Binder variants against an OmpR/PhoB-type domain-containing protein

Target sequence: MVKLTVYGYRLGEHKEVEFLPFKRCLMRPEAQGNAIKFLRPTMANLLEFLLANAVGEIVPDKTLQIQVWEKNGLSCSSQRLWQVMNNLKRKLAQVGLSDDFILRITGQGYMIAEEKVLELYCKERPYAQSENSWLPKQSKTNQKFSATLSE

Starting minibinder: MSKKAKKILDPIEEALDTIEFYASEIKKLSKKEFRKFEKALKRFVKLMKELRKIPGEKNKIAWLQHLMLLEEINKFFGGIKEIEKALKKLQ

Here is the predicted structure of the unmutated complex.
Amino acid sequence: MVKLTVYGYRLGEHKEVEFLPFKRCLMRPEAQGNAIKFLRPTMANLLEFLLANAVGEIVPDKTLQIQVWEKNGLSCSSQRLWQVMNNLKRKLAQVGLSDDFILRITGQGYMIAEEKVLELYCKERPYAQSENSWLPKQSKTNQKFSATLSE
Amino acid sequence: MSKKAKKILDPIEEALDTIEFYASEIKKLSKKEFRKFEKALKRFVKLMKELRKIPGEKNKIAWLQHLMLLEEINKFFGGIKEIEKALKKLQ
Repeated sequence: MVKLTVYGYRLGEHKEVEFLPFKRCLMRPEAQGNAIKFLRPTMANLLEFLLANAVGEIVPDKTLQIQVWEKNGLSCSSQRLWQVMNNLKRKLAQVGLSDDFILRITGQGYMIAEEKVLELYCKERPYAQSENSWLPKQSKTNQKFSATLSE
Repeated sequence: MSKKAKKILDPIEEALDTIEFYASEIKKLSKKEFRKFEKALKRFVKLMKELRKIPGEKNKIAWLQHLMLLEEINKFFGGIKEIEKALKKLQ
């Protein structure tokens, strides 16, 4: 059985923007004069959480504060969430997404319309099930690249 | 991440969030909002100076990364006097 793992997302009404969470970047792969935008870790985590949990479903503010900040050892407030959300929306607009890509549902939370998101999958075959099972599957050391140095 | 570094890094990032938000609105800030912007910059500078005193390769890298983040914000919004002043204090 081939296991599918989400590695990124295509965003927008025409799927014109690509988000790669592990690289913390937004880009327009088909546009001339590529605009690659790197996101700070918490902003990238916020976007990834919304894409995984808020597509066609409302995610409450409290859930975002807990899962994006507090679970990662950071503090959050309603003001900090609101500021980061607006900064995120601004970054999304810079790569061509509309101001309503992330919808505020007053009194409830945030949502992304399902038609604006396409998940990108990679086929993951456990090493023991693949053609070459001589070695156990290597432990994965994920190297996080800082999004802060590539301007 | 050590407890000491977390106590400094989280408020640094919070200050950057505030700075970036108000920088995007710099021409439209009320007097009260502009004071919040200046406060966030003063807090960022103070915390960066505190972080610089903590030994360790990771802390020096984090310091440089956050300095470069503020430079990036300044560049993106076309150069903001108050941010440039804060950057000078960190030279």

Every structure and binding effect described here is a computed prediction, not a measurement.

Q: The starting design is the first template. On its first helix, Ser24 lies against target Arg90 and hydrogen-bonds to it. If we edit serine 24 to lysine, which way does binding move?

A: Downward, the prediction says. Lys24 has no reliable placement. Its positive charge probably clashes with that of Arg90.

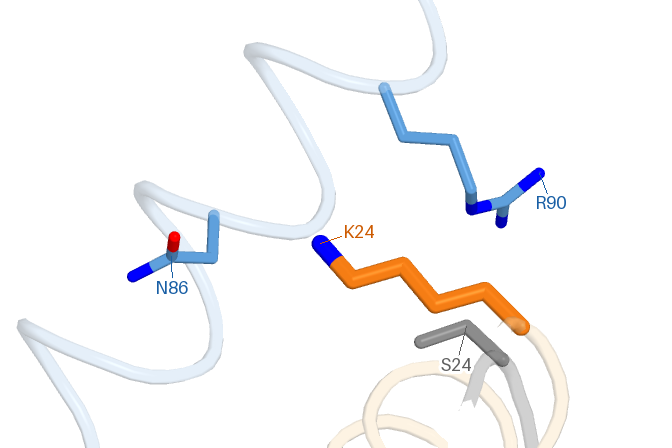
Serine 24 to lysine, with the old side chain in gray, the new one in orange, and target Asn86 and Arg90 in blue. The close-ups each come from a single predicted structure, whose polar contacts are dashed; the discussion ignores those that don't recur across predictions.

Q: Binder Phe21, also on the first helix, rests on target Trp82, Gln83 and Asn86 and has a backbone hydrogen bond to Asn87. Does phenylalanine 21 to leucine make a stronger binder or a weaker one?

A: A weaker one, as modelled. The new contacts are uncertain, but leucine may cover this stretch of target helix less well than a broad ring.

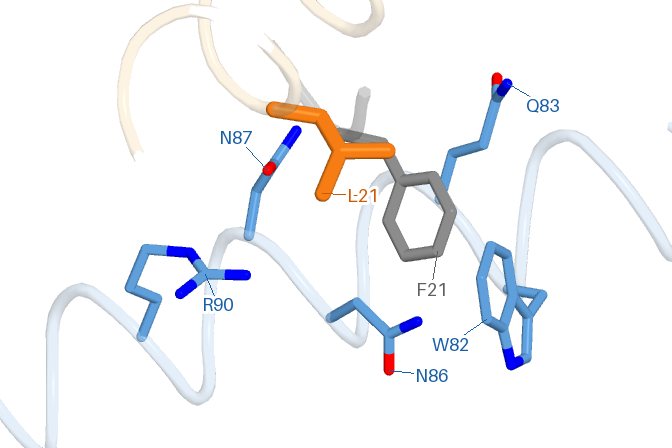
Phenylalanine 21 to leucine, with target Trp82, Gln83, Asn86 and Asn87.

Q: Next door, binder Tyr22 only grazes target Gln83. What does tyrosine 22 to glutamine do?

A: It impairs predicted binding. No dependable pose emerges, and so faint an original contact does not explain the loss.

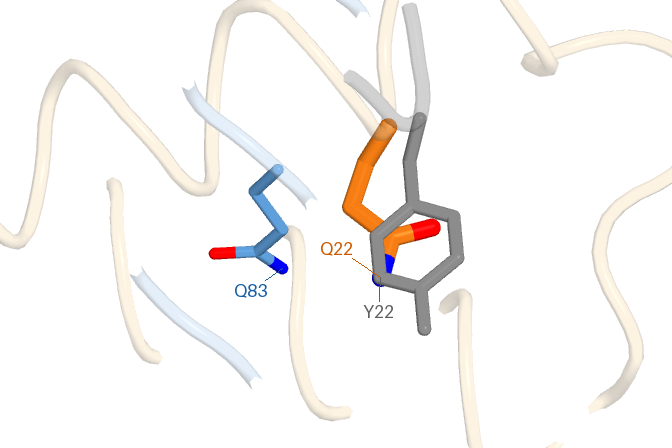
Tyrosine 22 to glutamine, with target Gln83.

Q: Asp17, on the binder's first helix, forms salt bridges with target Arg40 and Arg80, touches Val84 and has a backbone hydrogen bond to Asn87. How does aspartate 17 to methionine rank against the template?

A: Below it in computed binding. The pose is unresolved, but neutral methionine cannot form those salt bridges, which is the likely cost.

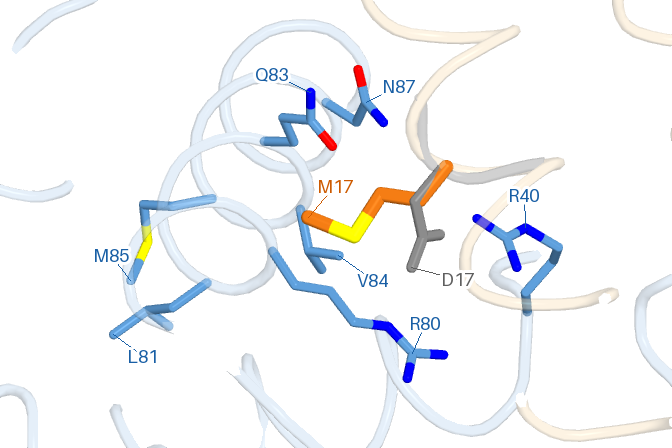
Aspartate 17 to methionine, overlaid on the template's pose, with target Arg40, Arg80 and Val84.

Q: What is the verdict on aspartate 17 to serine, at the same site between the target's arginines?

A: Predicted to be detrimental. Where Ser17 sits is unclear; a small hydroxyl group is apparently no substitute for a negative charge.

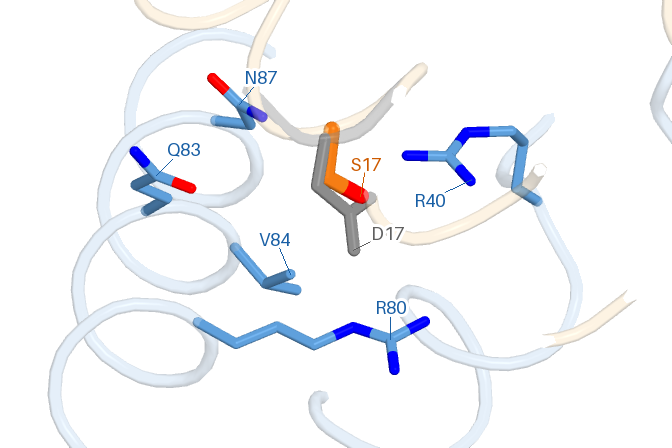
Aspartate 17 to serine, overlaid on the template's pose, with target Arg40, Arg80 and Asn87.

Q: Would ordering aspartate 17 to lysine, replacing the partner of target Arg40 and Arg80, give me a better binder?

A: No, a worse one is expected. There is no trustworthy pose, and both arginines would presumably repel lysine.

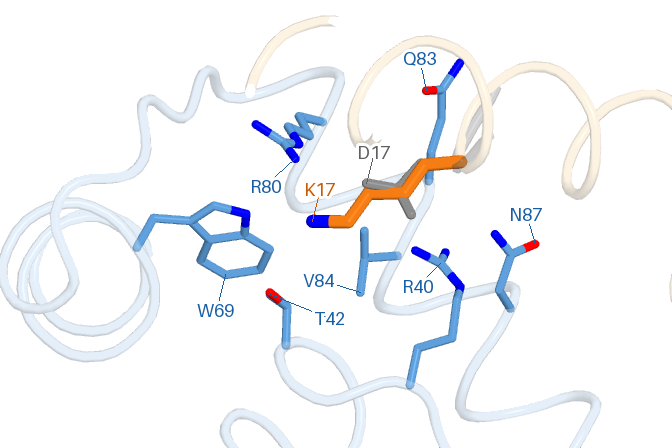
Aspartate 17 to lysine, overlaid on the template's pose, with target Arg40, Arg80 and Val84.

Q: Thr18, on the binder's first helix, hydrogen-bonds to target Gln83. Where does binding go with threonine 18 to glutamine?

A: Probably nowhere: the prediction stays about flat, and the template keeps threonine. Gln18 merely brushes Gln83, suggesting that the hydrogen bond contributes little.

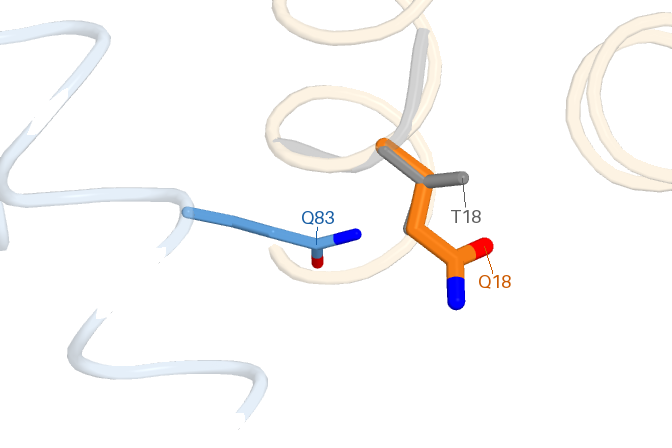
Threonine 18 to glutamine, with the old binder overlaid on the new pose beside target Gln83.

Q: Aspartate 17 to asparagine puts an amide where an acid bridges target Arg40 and Arg80. Is the variant stronger or weaker?

A: Weaker in the prediction, with no settled pose. Asparagine is nearly the same size as aspartate, so this round points to charge as the missing ingredient.

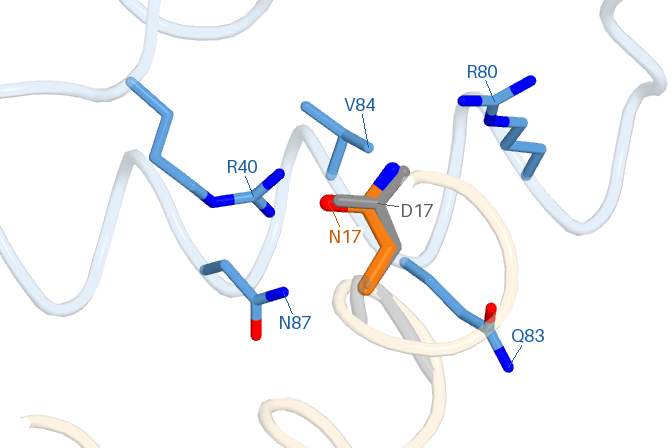
Aspartate 17 to asparagine, overlaid on the template's pose, with target Arg40, Arg80 and Gln83.

Q: On the binder's third helix, Phe76 leans on target Gln94. What does phenylalanine 76 to glutamate do to binding?

A: It greatly enhances predicted binding, and this variant becomes the template. Glu76 forms salt bridges with target Arg90 and Lys91 and a hydrogen bond with Gln94. Binder Glu20 also gains packing and a salt bridge with Arg90. An acid seems to suit this basic patch far better than a nonpolar ring.

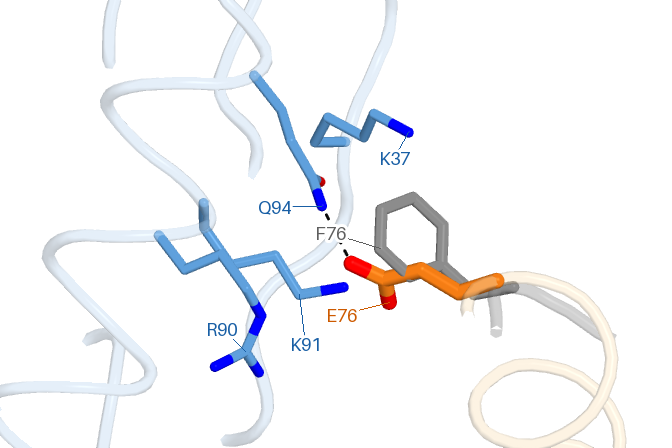
Phenylalanine 76 to glutamate, with target Arg90, Lys91 and Gln94.

Q: Glu20, on the binder's first helix, now pairs with target Arg40 and Arg90 and lies against Asn87. Where does glutamate 20 to tyrosine rank?

A: Below the template, as computed. Tyr20 contacts target Asn87, Arg90 and Lys91 but forms no salt bridges. Binder Glu76 also loses its bridge to Arg90, and binder Phe21 its backbone bond to Asn87. The bulky ring may disturb its neighbors.

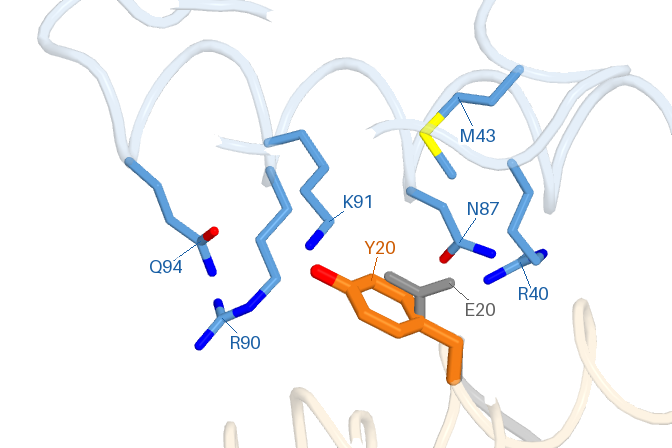
Glutamate 20 to tyrosine, with target Arg40, Asn87, Arg90 and Lys91.

Q: Binder Asp17 still bridges target Arg40 and Arg80. What is the verdict on aspartate 17 to proline?

A: Severely detrimental in the prediction, leaving the pose uncertain. Proline removes the charge and, lacking a backbone amide hydrogen, may also distort the helix.

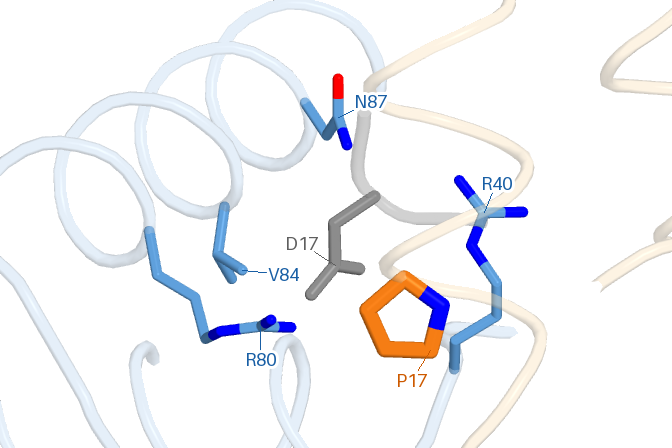
Aspartate 17 to proline, with target Arg40, Arg80, Val84 and Asn87.

Q: With binder Glu76 in place, would aspartate 17 to asparagine, at those same target arginines, give me a better binder?

A: No, it is predicted to be far worse. Asn17 again cannot be placed reliably. The added salt bridges elsewhere apparently cannot make up for losing this charge.

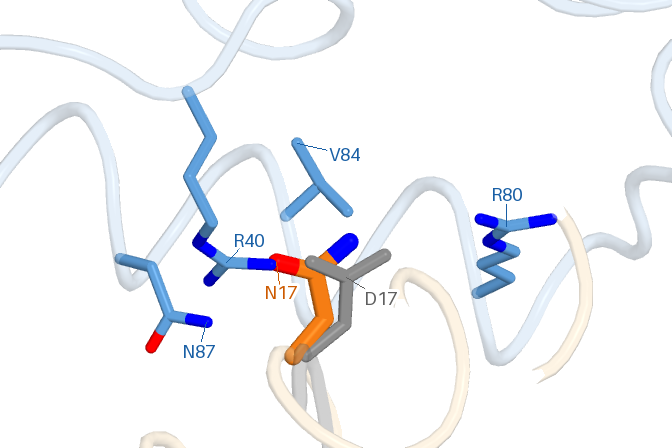
Aspartate 17 to asparagine, overlaid on the template's pose, with target Arg40, Arg80, Val84 and Asn87.

Q: Glu14, on the binder's first helix, rests against target Arg80. Which way would glutamate 14 to aspartate move binding?

A: Sharply downward, as modelled. Yet Asp14 keeps the packing and adds a salt bridge with Arg80, so the contacts do not explain the drop. Aspartate's lower preference for helices might contribute.

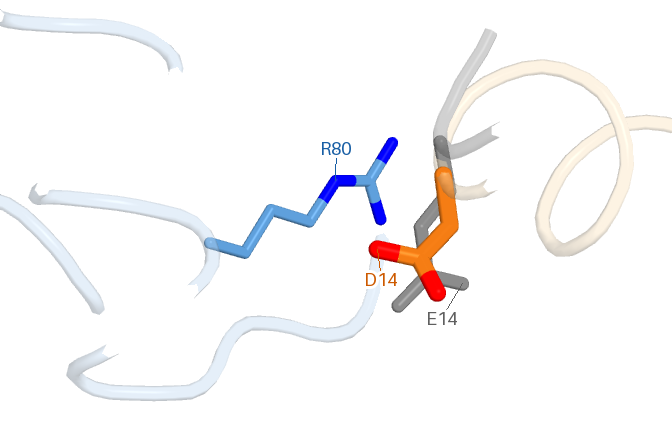
Glutamate 14 to aspartate, with target Arg80.

Q: The neighboring binder residue, Glu13, forms a salt bridge with target Arg40. Is glutamate 13 to glutamine a stronger variant or a weaker one?

A: A weaker one, by prediction. Gln13 only skims target Arg40, Thr42 and Arg80, probably because a neutral amide lacks the acid's pull on arginine.

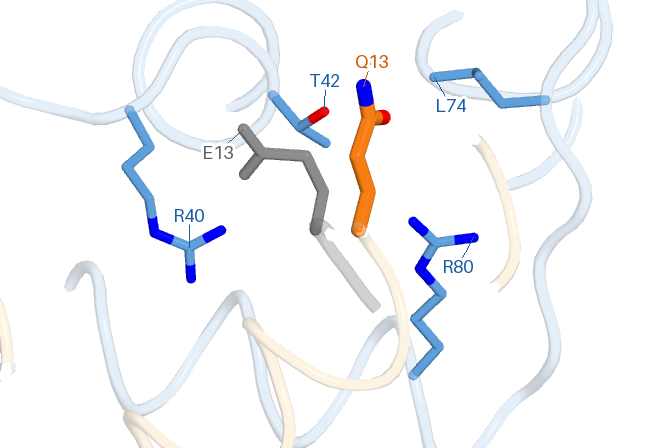
Glutamate 13 to glutamine, with target Arg40, Thr42 and Arg80.

Q: Pro11, in the binder's first helix, makes no consistent contact with the target. What does proline 11 to lysine do?

A: It enhances computed binding and joins the template. Lys11 has no lasting target contact either, but binder Asp10 gains a hydrogen bond to target Ser75. Removing proline plausibly steadies the helix, though this round cannot separate that from an effect of lysine itself.

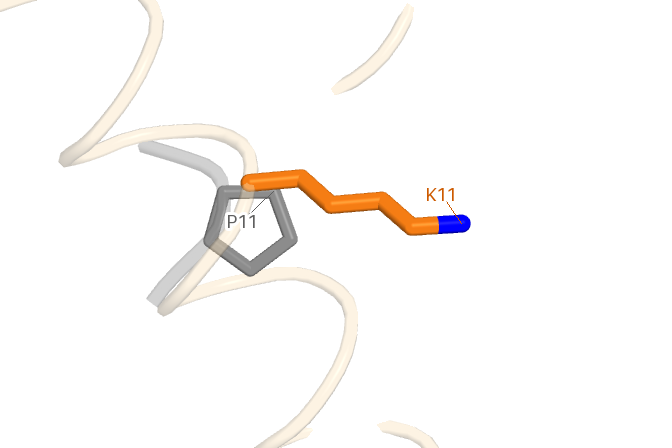
Proline 11 to lysine, with no target residue near enough to draw.

Q: Binder Phe21 still covers target Trp82, Gln83 and Asn86. How does phenylalanine 21 to asparagine rank against the template?

A: Far below it in predicted binding. Asn21 keeps only the contact with Gln83 and the backbone bond to target Asn87, while binder Thr18 stops packing against Gln83. As with leucine, a smaller side chain seems unable to replace the ring's surface.

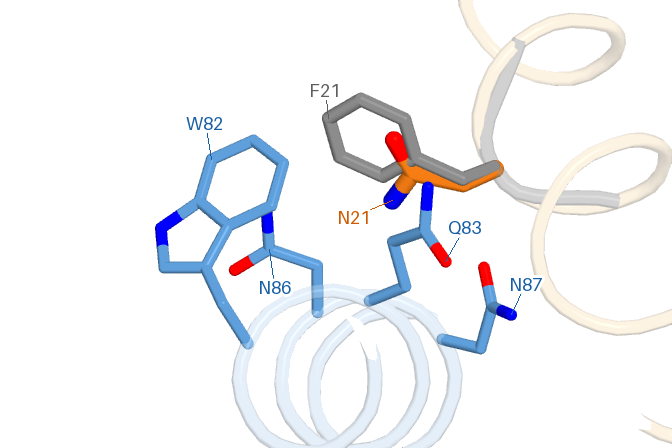
Phenylalanine 21 to asparagine, with the old binder overlaid on the new pose beside target Trp82, Gln83, Asn86 and Asn87.

Q: Leu69, on the binder's third helix, presses against target Arg40. What is the verdict on leucine 69 to alanine?

A: Predicted to be beneficial, so the template takes it. Ala69 hardly reaches Arg40, while binder Leu16 gains contact with that arginine. The smaller side chain may give Arg40 room to settle against the first helix.

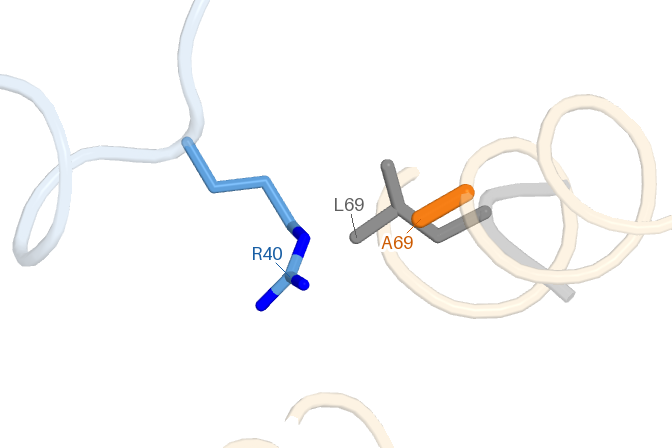
Leucine 69 to alanine, with target Arg40.

Q: Binder Glu20 bridges target Arg40 and Arg90 and touches Asn87. Would ordering glutamate 20 to glutamine give me a better binder?

A: No, a roughly equivalent one is expected, and the template stays. Gln20 gives up the salt bridges but hydrogen-bonds to Arg40 and still touches Asn87. A polar side chain of similar shape appears sufficient here.

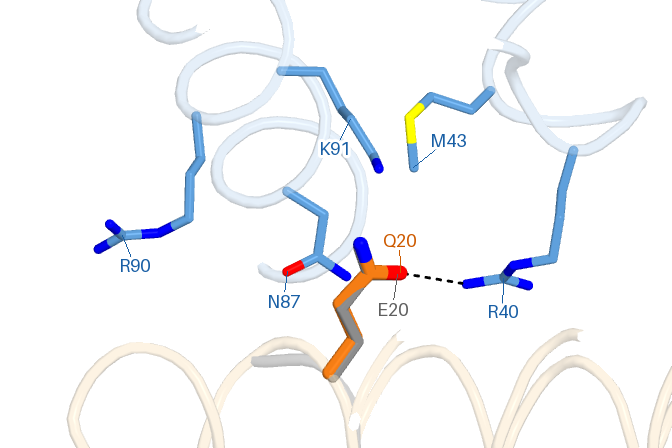
Glutamate 20 to glutamine, with target Arg40, Asn87 and Arg90.

Q: Which design ranks best overall?

A: The one combining phenylalanine 76 to glutamate, proline 11 to lysine and leucine 69 to alanine. It is predicted to bind far better than the start, with a confidently modelled interface.

Its sequence: MSKKAKKILDKIEEALDTIEFYASEIKKLSKKEFRKFEKALKRFVKLMKELRKIPGEKNKIAWLQHLMALEEINKEFGGIKEIEKALKKLQ

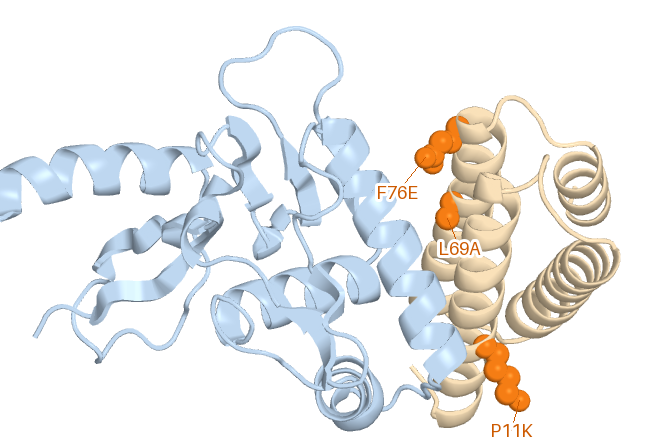
The final complex, with the target in pale blue, the binder in pale orange and side chains that differ from the start as orange spheres.

Q: What does this target want from a binder?

A: The predictions favor acids facing its basic side chains: binder Asp17 between target Arg40 and Arg80, binder Glu13 beside Arg40, and binder Glu76 against target Arg90 and Lys91. They also favor the ring of binder Phe21 across target Trp82, Gln83 and Asn86.

Elsewhere on the binder, they prefer glutamate to aspartate at 14, alanine to leucine at 69, lysine to proline at 11, and tyrosine to glutamine at 22. Glutamine is tolerated at 18 and 20. They argue against removing the charge at 13 or 17, shrinking the side chain at 21, fitting a bulky tyrosine at 20, or placing lysine at 24 beside target Arg90.